# Designing a minibinder against EACC1

Our target is the effector-associated constant component EACC1, from Streptomycetaceae.

Target sequence: MLMRLRVDGEGAEDELRSLREWLLDDPDIRYYATISWDSAPPEPGEMGATEWLQLVTDNGWQVANFAVAYLAWRRTRRSGCELTIERNGITVTIKGISDTEIAEHIERSLSGE

Starting binder: DDDRELDVDEATRELYRITLTLARRMARRSGGRDAERIYKAAYRFIRRIVRRLVRRLARRARR

Modelled complex:
Amino acid sequence: MLMRLRVDGEGAEDELRSLREWLLDDPDIRYYATISWDSAPPEPGEMGATEWLQLVTDNGWQVANFAVAYLAWRRTRRSGCELTIERNGITVTIKGISDTEIAEHIERSLSGE
Amino acid sequence: DDDRELDVDEATRELYRITLTLARRMARRSGGRDAERIYKAAYRFIRRIVRRLVRRLARRARR
């Protein structure tokens, strides 16, 4: 499974870098997933390439691990940000008011096939 | 201040609950064959994540 992650909002580039470091600090994520940078061509109105964090794993538990790690990381940030996931050409911005809703949305987005 | 401390405890409980809910769902998908392994892995993972979260938030509080 391959997914691409982007964080939108104030300071998005720094936030995505912070998220990458947070994910890589966990030995299970580091062992069972490969995390790398991926750049997309600029979209209309953008001045430069958009950076995406690429995550490759064949372990279904890593979807749950990612959701929980993201929720924990999100609570360490002062500004609100939105996670956008791209998989198989489908791009979804994760929505939810509660941690439970966000976790369910992430799981659905990554487990649907 | 007191609100902040309450928020950390509640956030921690929420993350534990979510982790166990997801682990239970995965155990059901496996037909129960891997349930013990799944729960063990989930507990190991969430303890690490919560420890990092609490540590990071404590650093911010101390400044």

Every structure and outcome here is computed, with nothing measured at the bench.

## Variant 1

We begin by giving the binder glutamate in place of Met26, leucine in place of Phe45 and glutamine in place of Ile49. Basically, this pushes predicted binding far downward. Gln49 gains a hydrogen bond to target Asp26, but Leu45 loses the target's Asp26 and Ile29, and Glu26 sets a charge against its Trp61. Lost hydrophobic packing may be the cost. The starting design remains our reference, the one we build on.

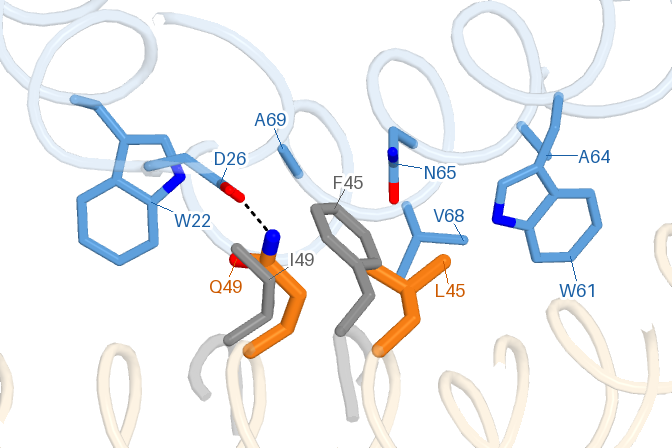
Leucine in place of Phe45 and glutamine in place of Ile49 near target Asp26, Asn65 and Val68, with old side chains gray, new ones orange and target residues blue. These views use one predicted model apiece and draw its polar contacts as dashes; the description keeps to bonds found in a majority of the models.

## Variant 2

Next, take tyrosine in place of Phe45 and lysine in place of Arg60. In terms of predicted binding, this makes the binder far superior to the reference. The pose shifts: Tyr45 leans on target Trp61 and hydrogen-bonds to target Gln62, while Lys60 avoids the old like-charge encounter with target Arg78. Either change could help, and we carry both forward as the new reference.

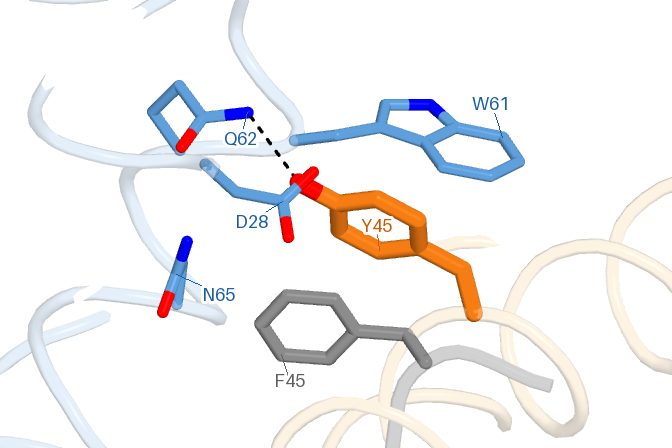
Tyrosine in place of Phe45, with target Trp61, Gln62 and Asn65.

## Variant 3

With leucine in place of Arg17 and tryptophan in place of Leu57, affinity is expected to decrease sharply. Arg17 only grazes target Thr100, whereas Leu57 nestles against the target's Trp22 and Ala72. Tryptophan may be too bulky there, but we have no reliable pose to check.

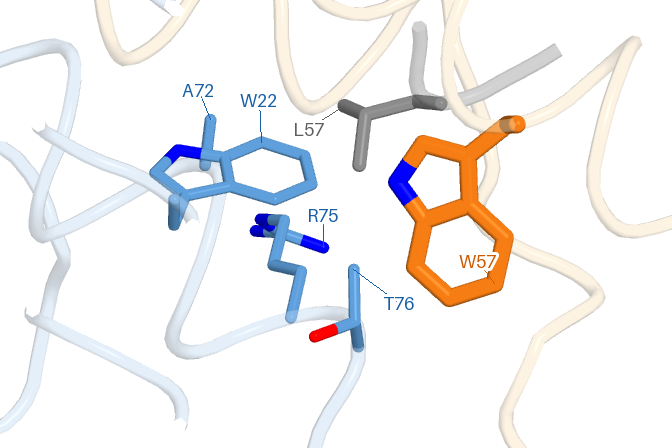
Tryptophan in place of Leu57, with target Trp22 and Ala72.

## Variant 4

Now we assess phenylalanine in place of both Glu10 and Leu53, plus serine in place of Ala42; the variant is predicted to bind less strongly than the reference. Yet Phe10 rests on target Arg75, Ser42 keeps target Trp61, and Phe53 retains leucine's partners while adding target Asp26. The contacts don't explain this loss.

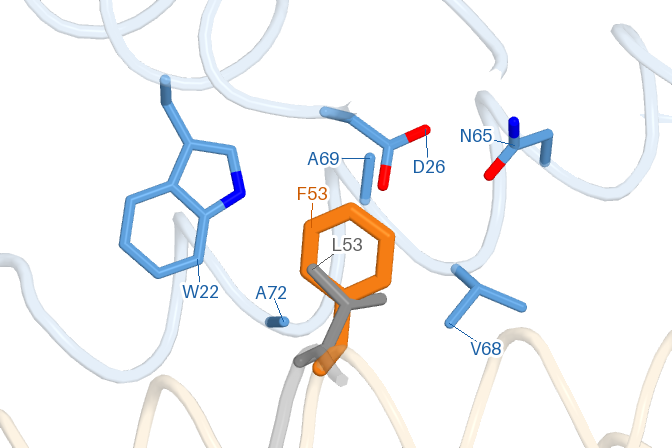
Phenylalanine in place of Leu53, with target Trp22, Asp26 and Val68.

## Variant 5

Swapped into the reference, asparagine in place of Arg17, serine in place of Thr21 and phenylalanine in place of Val50 severely impair modelled binding. The binder's placement becomes uncertain. Serine may weaken Thr21's packing against the target's Thr100 and Glu104, or phenylalanine may crowd its Val68.

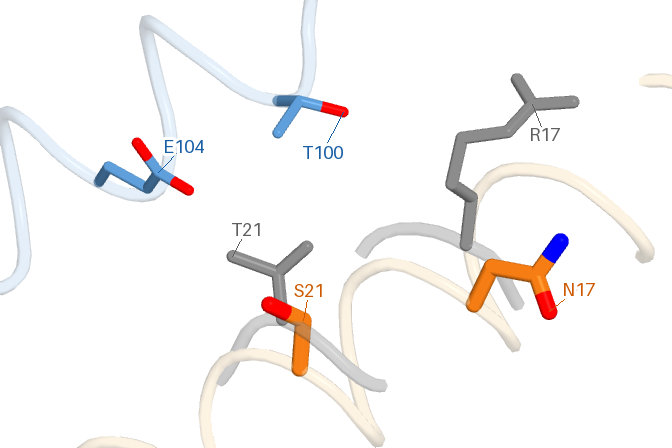
Serine in place of Thr21 and asparagine in place of Arg17, with target Thr100 and Glu104.

## Variant 6

What about glutamate in place of Met26 and phenylalanine in place of Arg56? Basically, they push computed binding steeply downward. The binder moves, and Glu26 loses target Trp61. Phe56 lies against target Thr76, giving up arginine's salt bridge to target Asp25 and hydrogen bond to the backbone of target Trp22. A phenyl ring can make neither, which plausibly contributes.

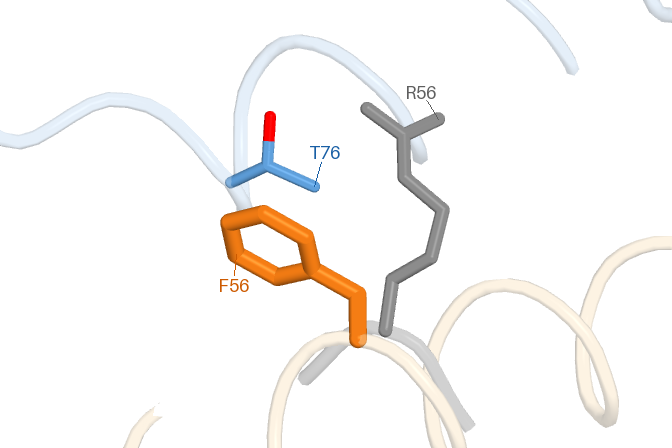
Phenylalanine in place of Arg56, with target Thr76.

## Variant 7

Here we have tyrosine in place of Leu6, tryptophan in place of Ile18 and methionine in place of Tyr45. For predicted binding, this is far inferior to the reference, and no dependable pose emerges. Methionine cannot reproduce tyrosine's hydrogen bond to target Gln62, and tryptophan may overfill the space beside the target's Asp99 and Ala103.

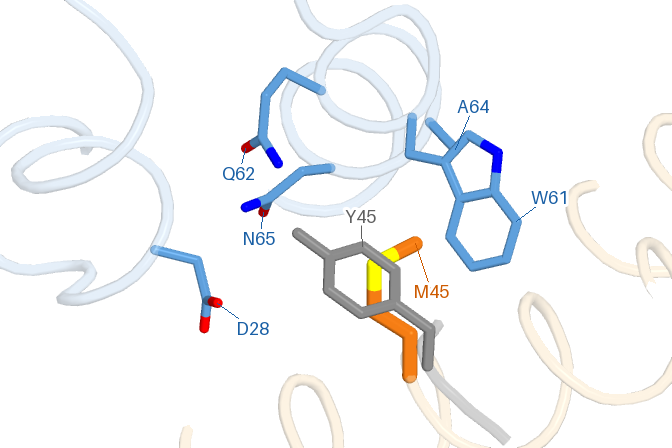
Methionine in place of Tyr45, with target Trp61 and Gln62.

## Variant 8

Given arginine in place of Ala42, asparagine in place of Arg56 and glutamate in place of Lys60, predicted affinity plunges. The geometry is unresolved, but arginine might crowd target Trp61, and short, neutral asparagine cannot supply Arg56's salt bridge to target Asp25.

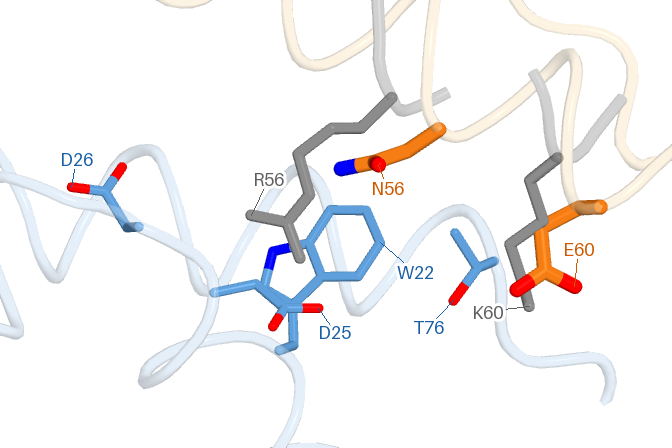
Asparagine in place of Arg56 and glutamate in place of Lys60, with target Trp22, Asp25 and Thr76.

## Variant 9

We turn to asparagine in place of Glu10, valine in place of Met26 and phenylalanine in place of Leu57; the variant is modelled to bind much less strongly. Without a trustworthy pose, we can only suggest that valine falls short of target Trp61, or that phenylalanine fits poorly by the target's Trp22 and Ala72.

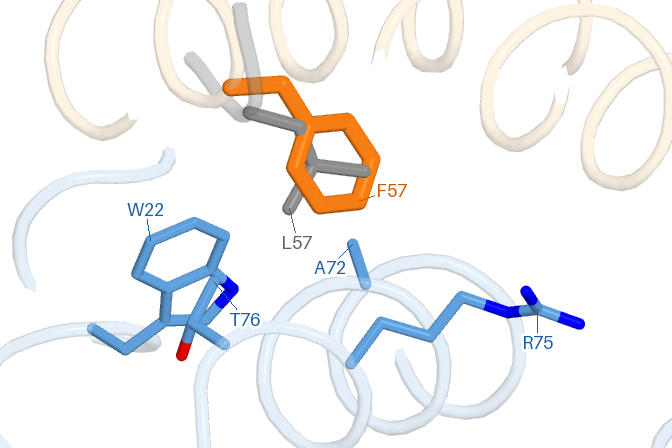
Phenylalanine in place of Leu57, with target Trp22 and Ala72.

## Variant 10

Put into the reference, isoleucine in place of both Glu14 and Arg25, with phenylalanine in place of Leu22, greatly impairs predicted binding. No clear arrangement emerges. In the reference, Leu22 and Arg25 both touch target Glu107, so added bulk and the loss of arginine's salt bridge may disturb the same patch.

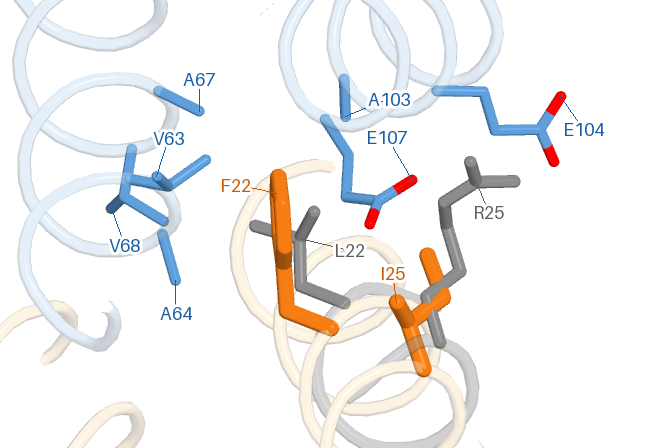
Phenylalanine in place of Leu22 and isoleucine in place of Arg25, with target Ala64, Ala103 and Glu107.

## Variant 11

Now take aspartate in place of Glu10, valine in place of Ile18 and glutamine in place of Ile49. Basically, these push predicted binding upward. Asp10 forms a salt bridge with target Arg75, which glutamate only brushes. Val18 adds packing against the target's Leu71 and Thr100. Gln49 hydrogen-bonds to target Asp26 and the backbone of target Asn65, as isoleucine's side chain cannot.

Remember that Gln49 also appears in variant 1, so its companions seem to matter. All three mutations share the credit and enter the new reference.

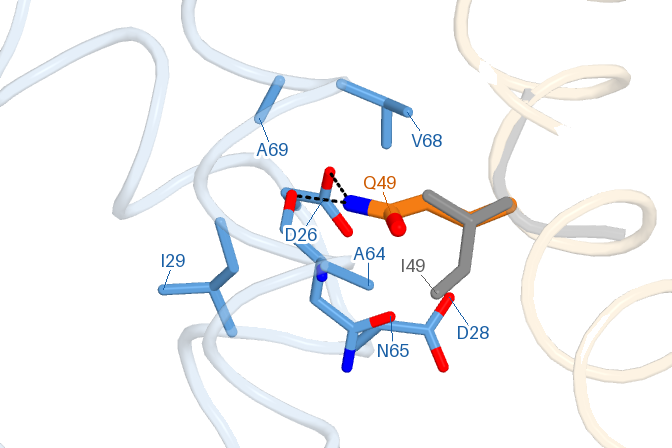
Glutamine in place of Ile49, with target Asp26, Asp28, Asn65 and Val68.

## Variant 12

Consider threonine in place of Asp10, glycine in place of Ala11 and lysine in place of Arg56. In terms of expected binding, the result is far inferior to the reference, with no settled pose. Threonine cannot keep the salt bridge to target Arg75, glycine may loosen the binder's first helix, and lysine may miss the backbone of target Trp22.

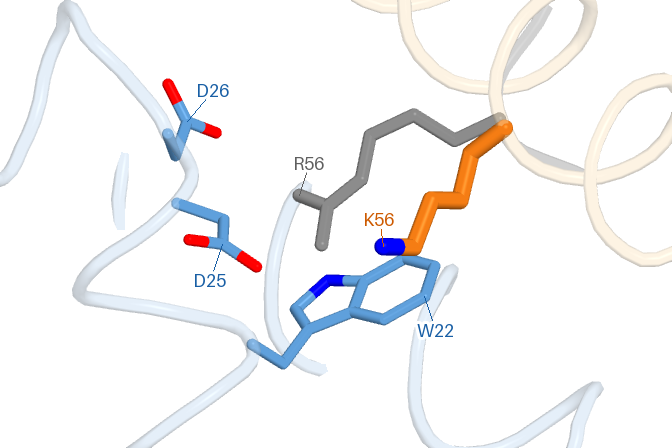
Lysine in place of Arg56, with target Trp22, Asp25 and Asp26.

## Variant 13

With aspartate in place of Glu14, histidine in place of Arg25 and glutamate in place of Leu57, affinity is predicted to decrease greatly. We cannot place this binder reliably. Histidine probably forfeits the salt bridge to target Glu107, while glutamate would bring charge to a nonpolar contact with target Ala72.

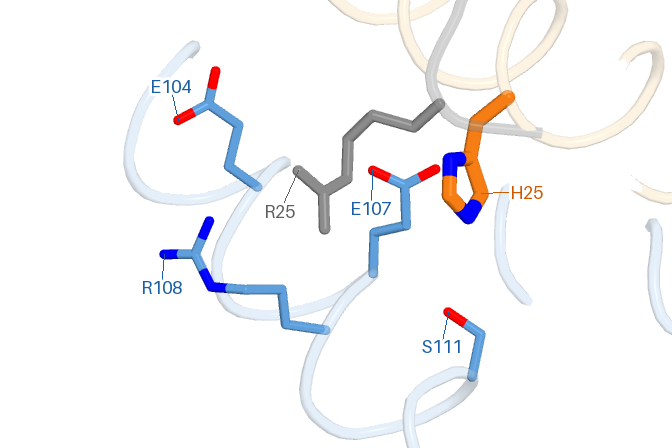
Histidine in place of Arg25, with target Glu104, Glu107 and Arg108.

## Variant 14

Next we assess tyrosine in place of Asp10, asparagine in place of Gln49 and histidine in place of Arg52; the variant is computed to bind far less strongly. The pose changes, and none of the new residues holds a steady contact. Losing salt bridges to the target's Arg75 and Asp28, along with glutamine's hydrogen bonds, is a likely cause.

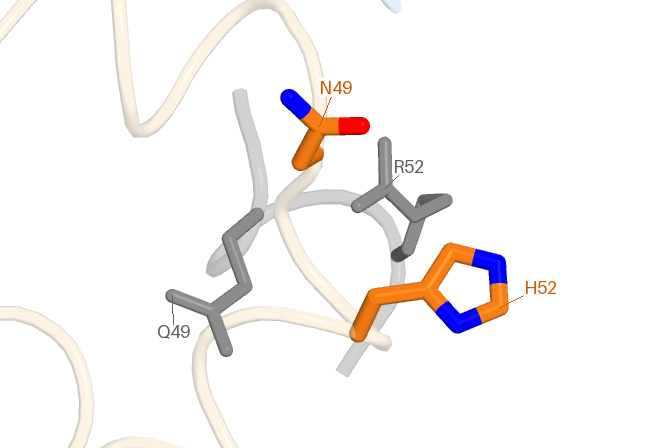
Asparagine in place of Gln49 and histidine in place of Arg52 on the binder.

## Variant 15

Swapped into the reference, lysine in place of Arg29 and histidine in place of Arg56 sharply impair predicted binding. Lys29 keeps the salt bridge to target Glu107 but loses target Ser111, and His56 leaves target Trp22 for target Thr76. The repositioned binder also sheds contacts with target Arg75, so the damage may spread beyond the mutations.

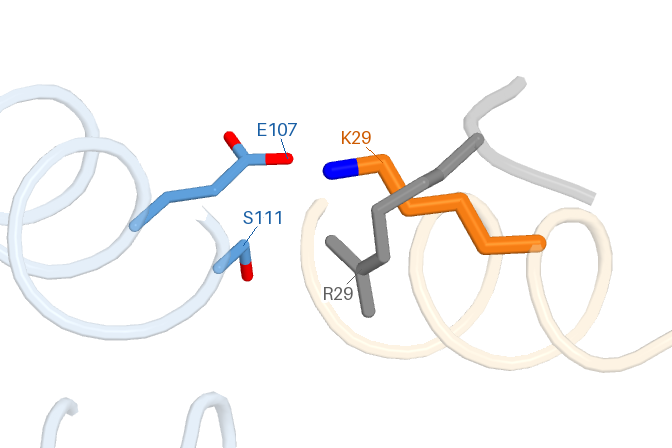
Lysine in place of Arg29, with target Glu107 and Ser111.

## Variant 16

What about serine in place of Glu14 and proline in place of Leu57? Basically, they push modelled binding far downward. Ser14 gains hydrogen bonds to the target's Arg75 and Asp99, but Pro57 loses its hold on target Ala72. Proline may also distort the binder's second helix, outweighing any gain.

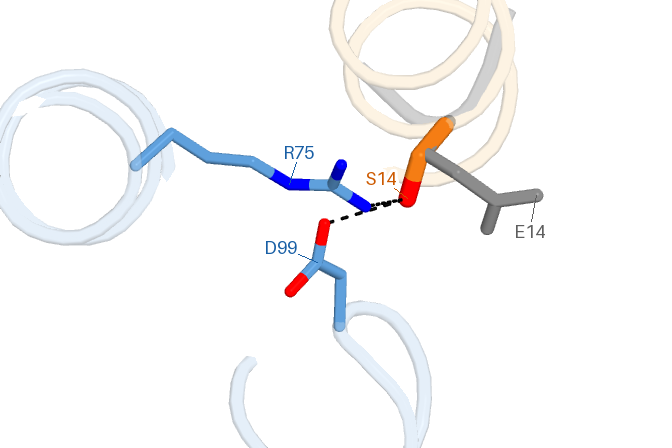
Serine in place of Glu14, with target Arg75 and Asp99.

## What the predictions favor

Our best design is variant 11, predicted to bind far better than the start. It carries Asp10, Val18, Tyr45, Gln49 and Lys60.

Final binder: DDDRELDVDDATRELYRVTLTLARRMARRSGGRDAERIYKAAYRYIRRQVRRLVRRLARKARR

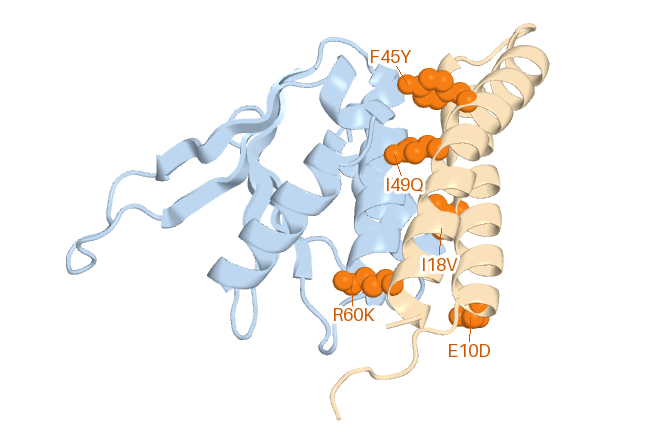
The final complex, with the target pale blue, the binder pale orange and side chains that differ from the start as orange spheres.

So what does this target want? Mutations always come in groups here, so each preference is an inference.

On the binder's first helix, the predictions favor aspartate at 10 for target Arg75, and arginines at 25 and 29 for target Glu107. They favor aliphatic side chains at 18 and 22 against target Ala103, and methionine at 26 against target Trp61.

On the second helix, they favor hydrogen bonding from tyrosine at 45 and glutamine at 49, around the target's Asn65 and Asp26, with arginines at 48 and 52 for its Asp28. Leucines at 53 and 57 cover target Ala72, arginine at 56 reaches the backbone of target Trp22, and lysine at 60 rests on target Thr76.

As for what to avoid, every variant that replaces the binder's Arg25, Met26, Arg56 or Leu57 is predicted to bind far worse. The predictions argue against shortening those arginines, putting charge into the nonpolar contacts, or placing an aromatic ring or proline at 57.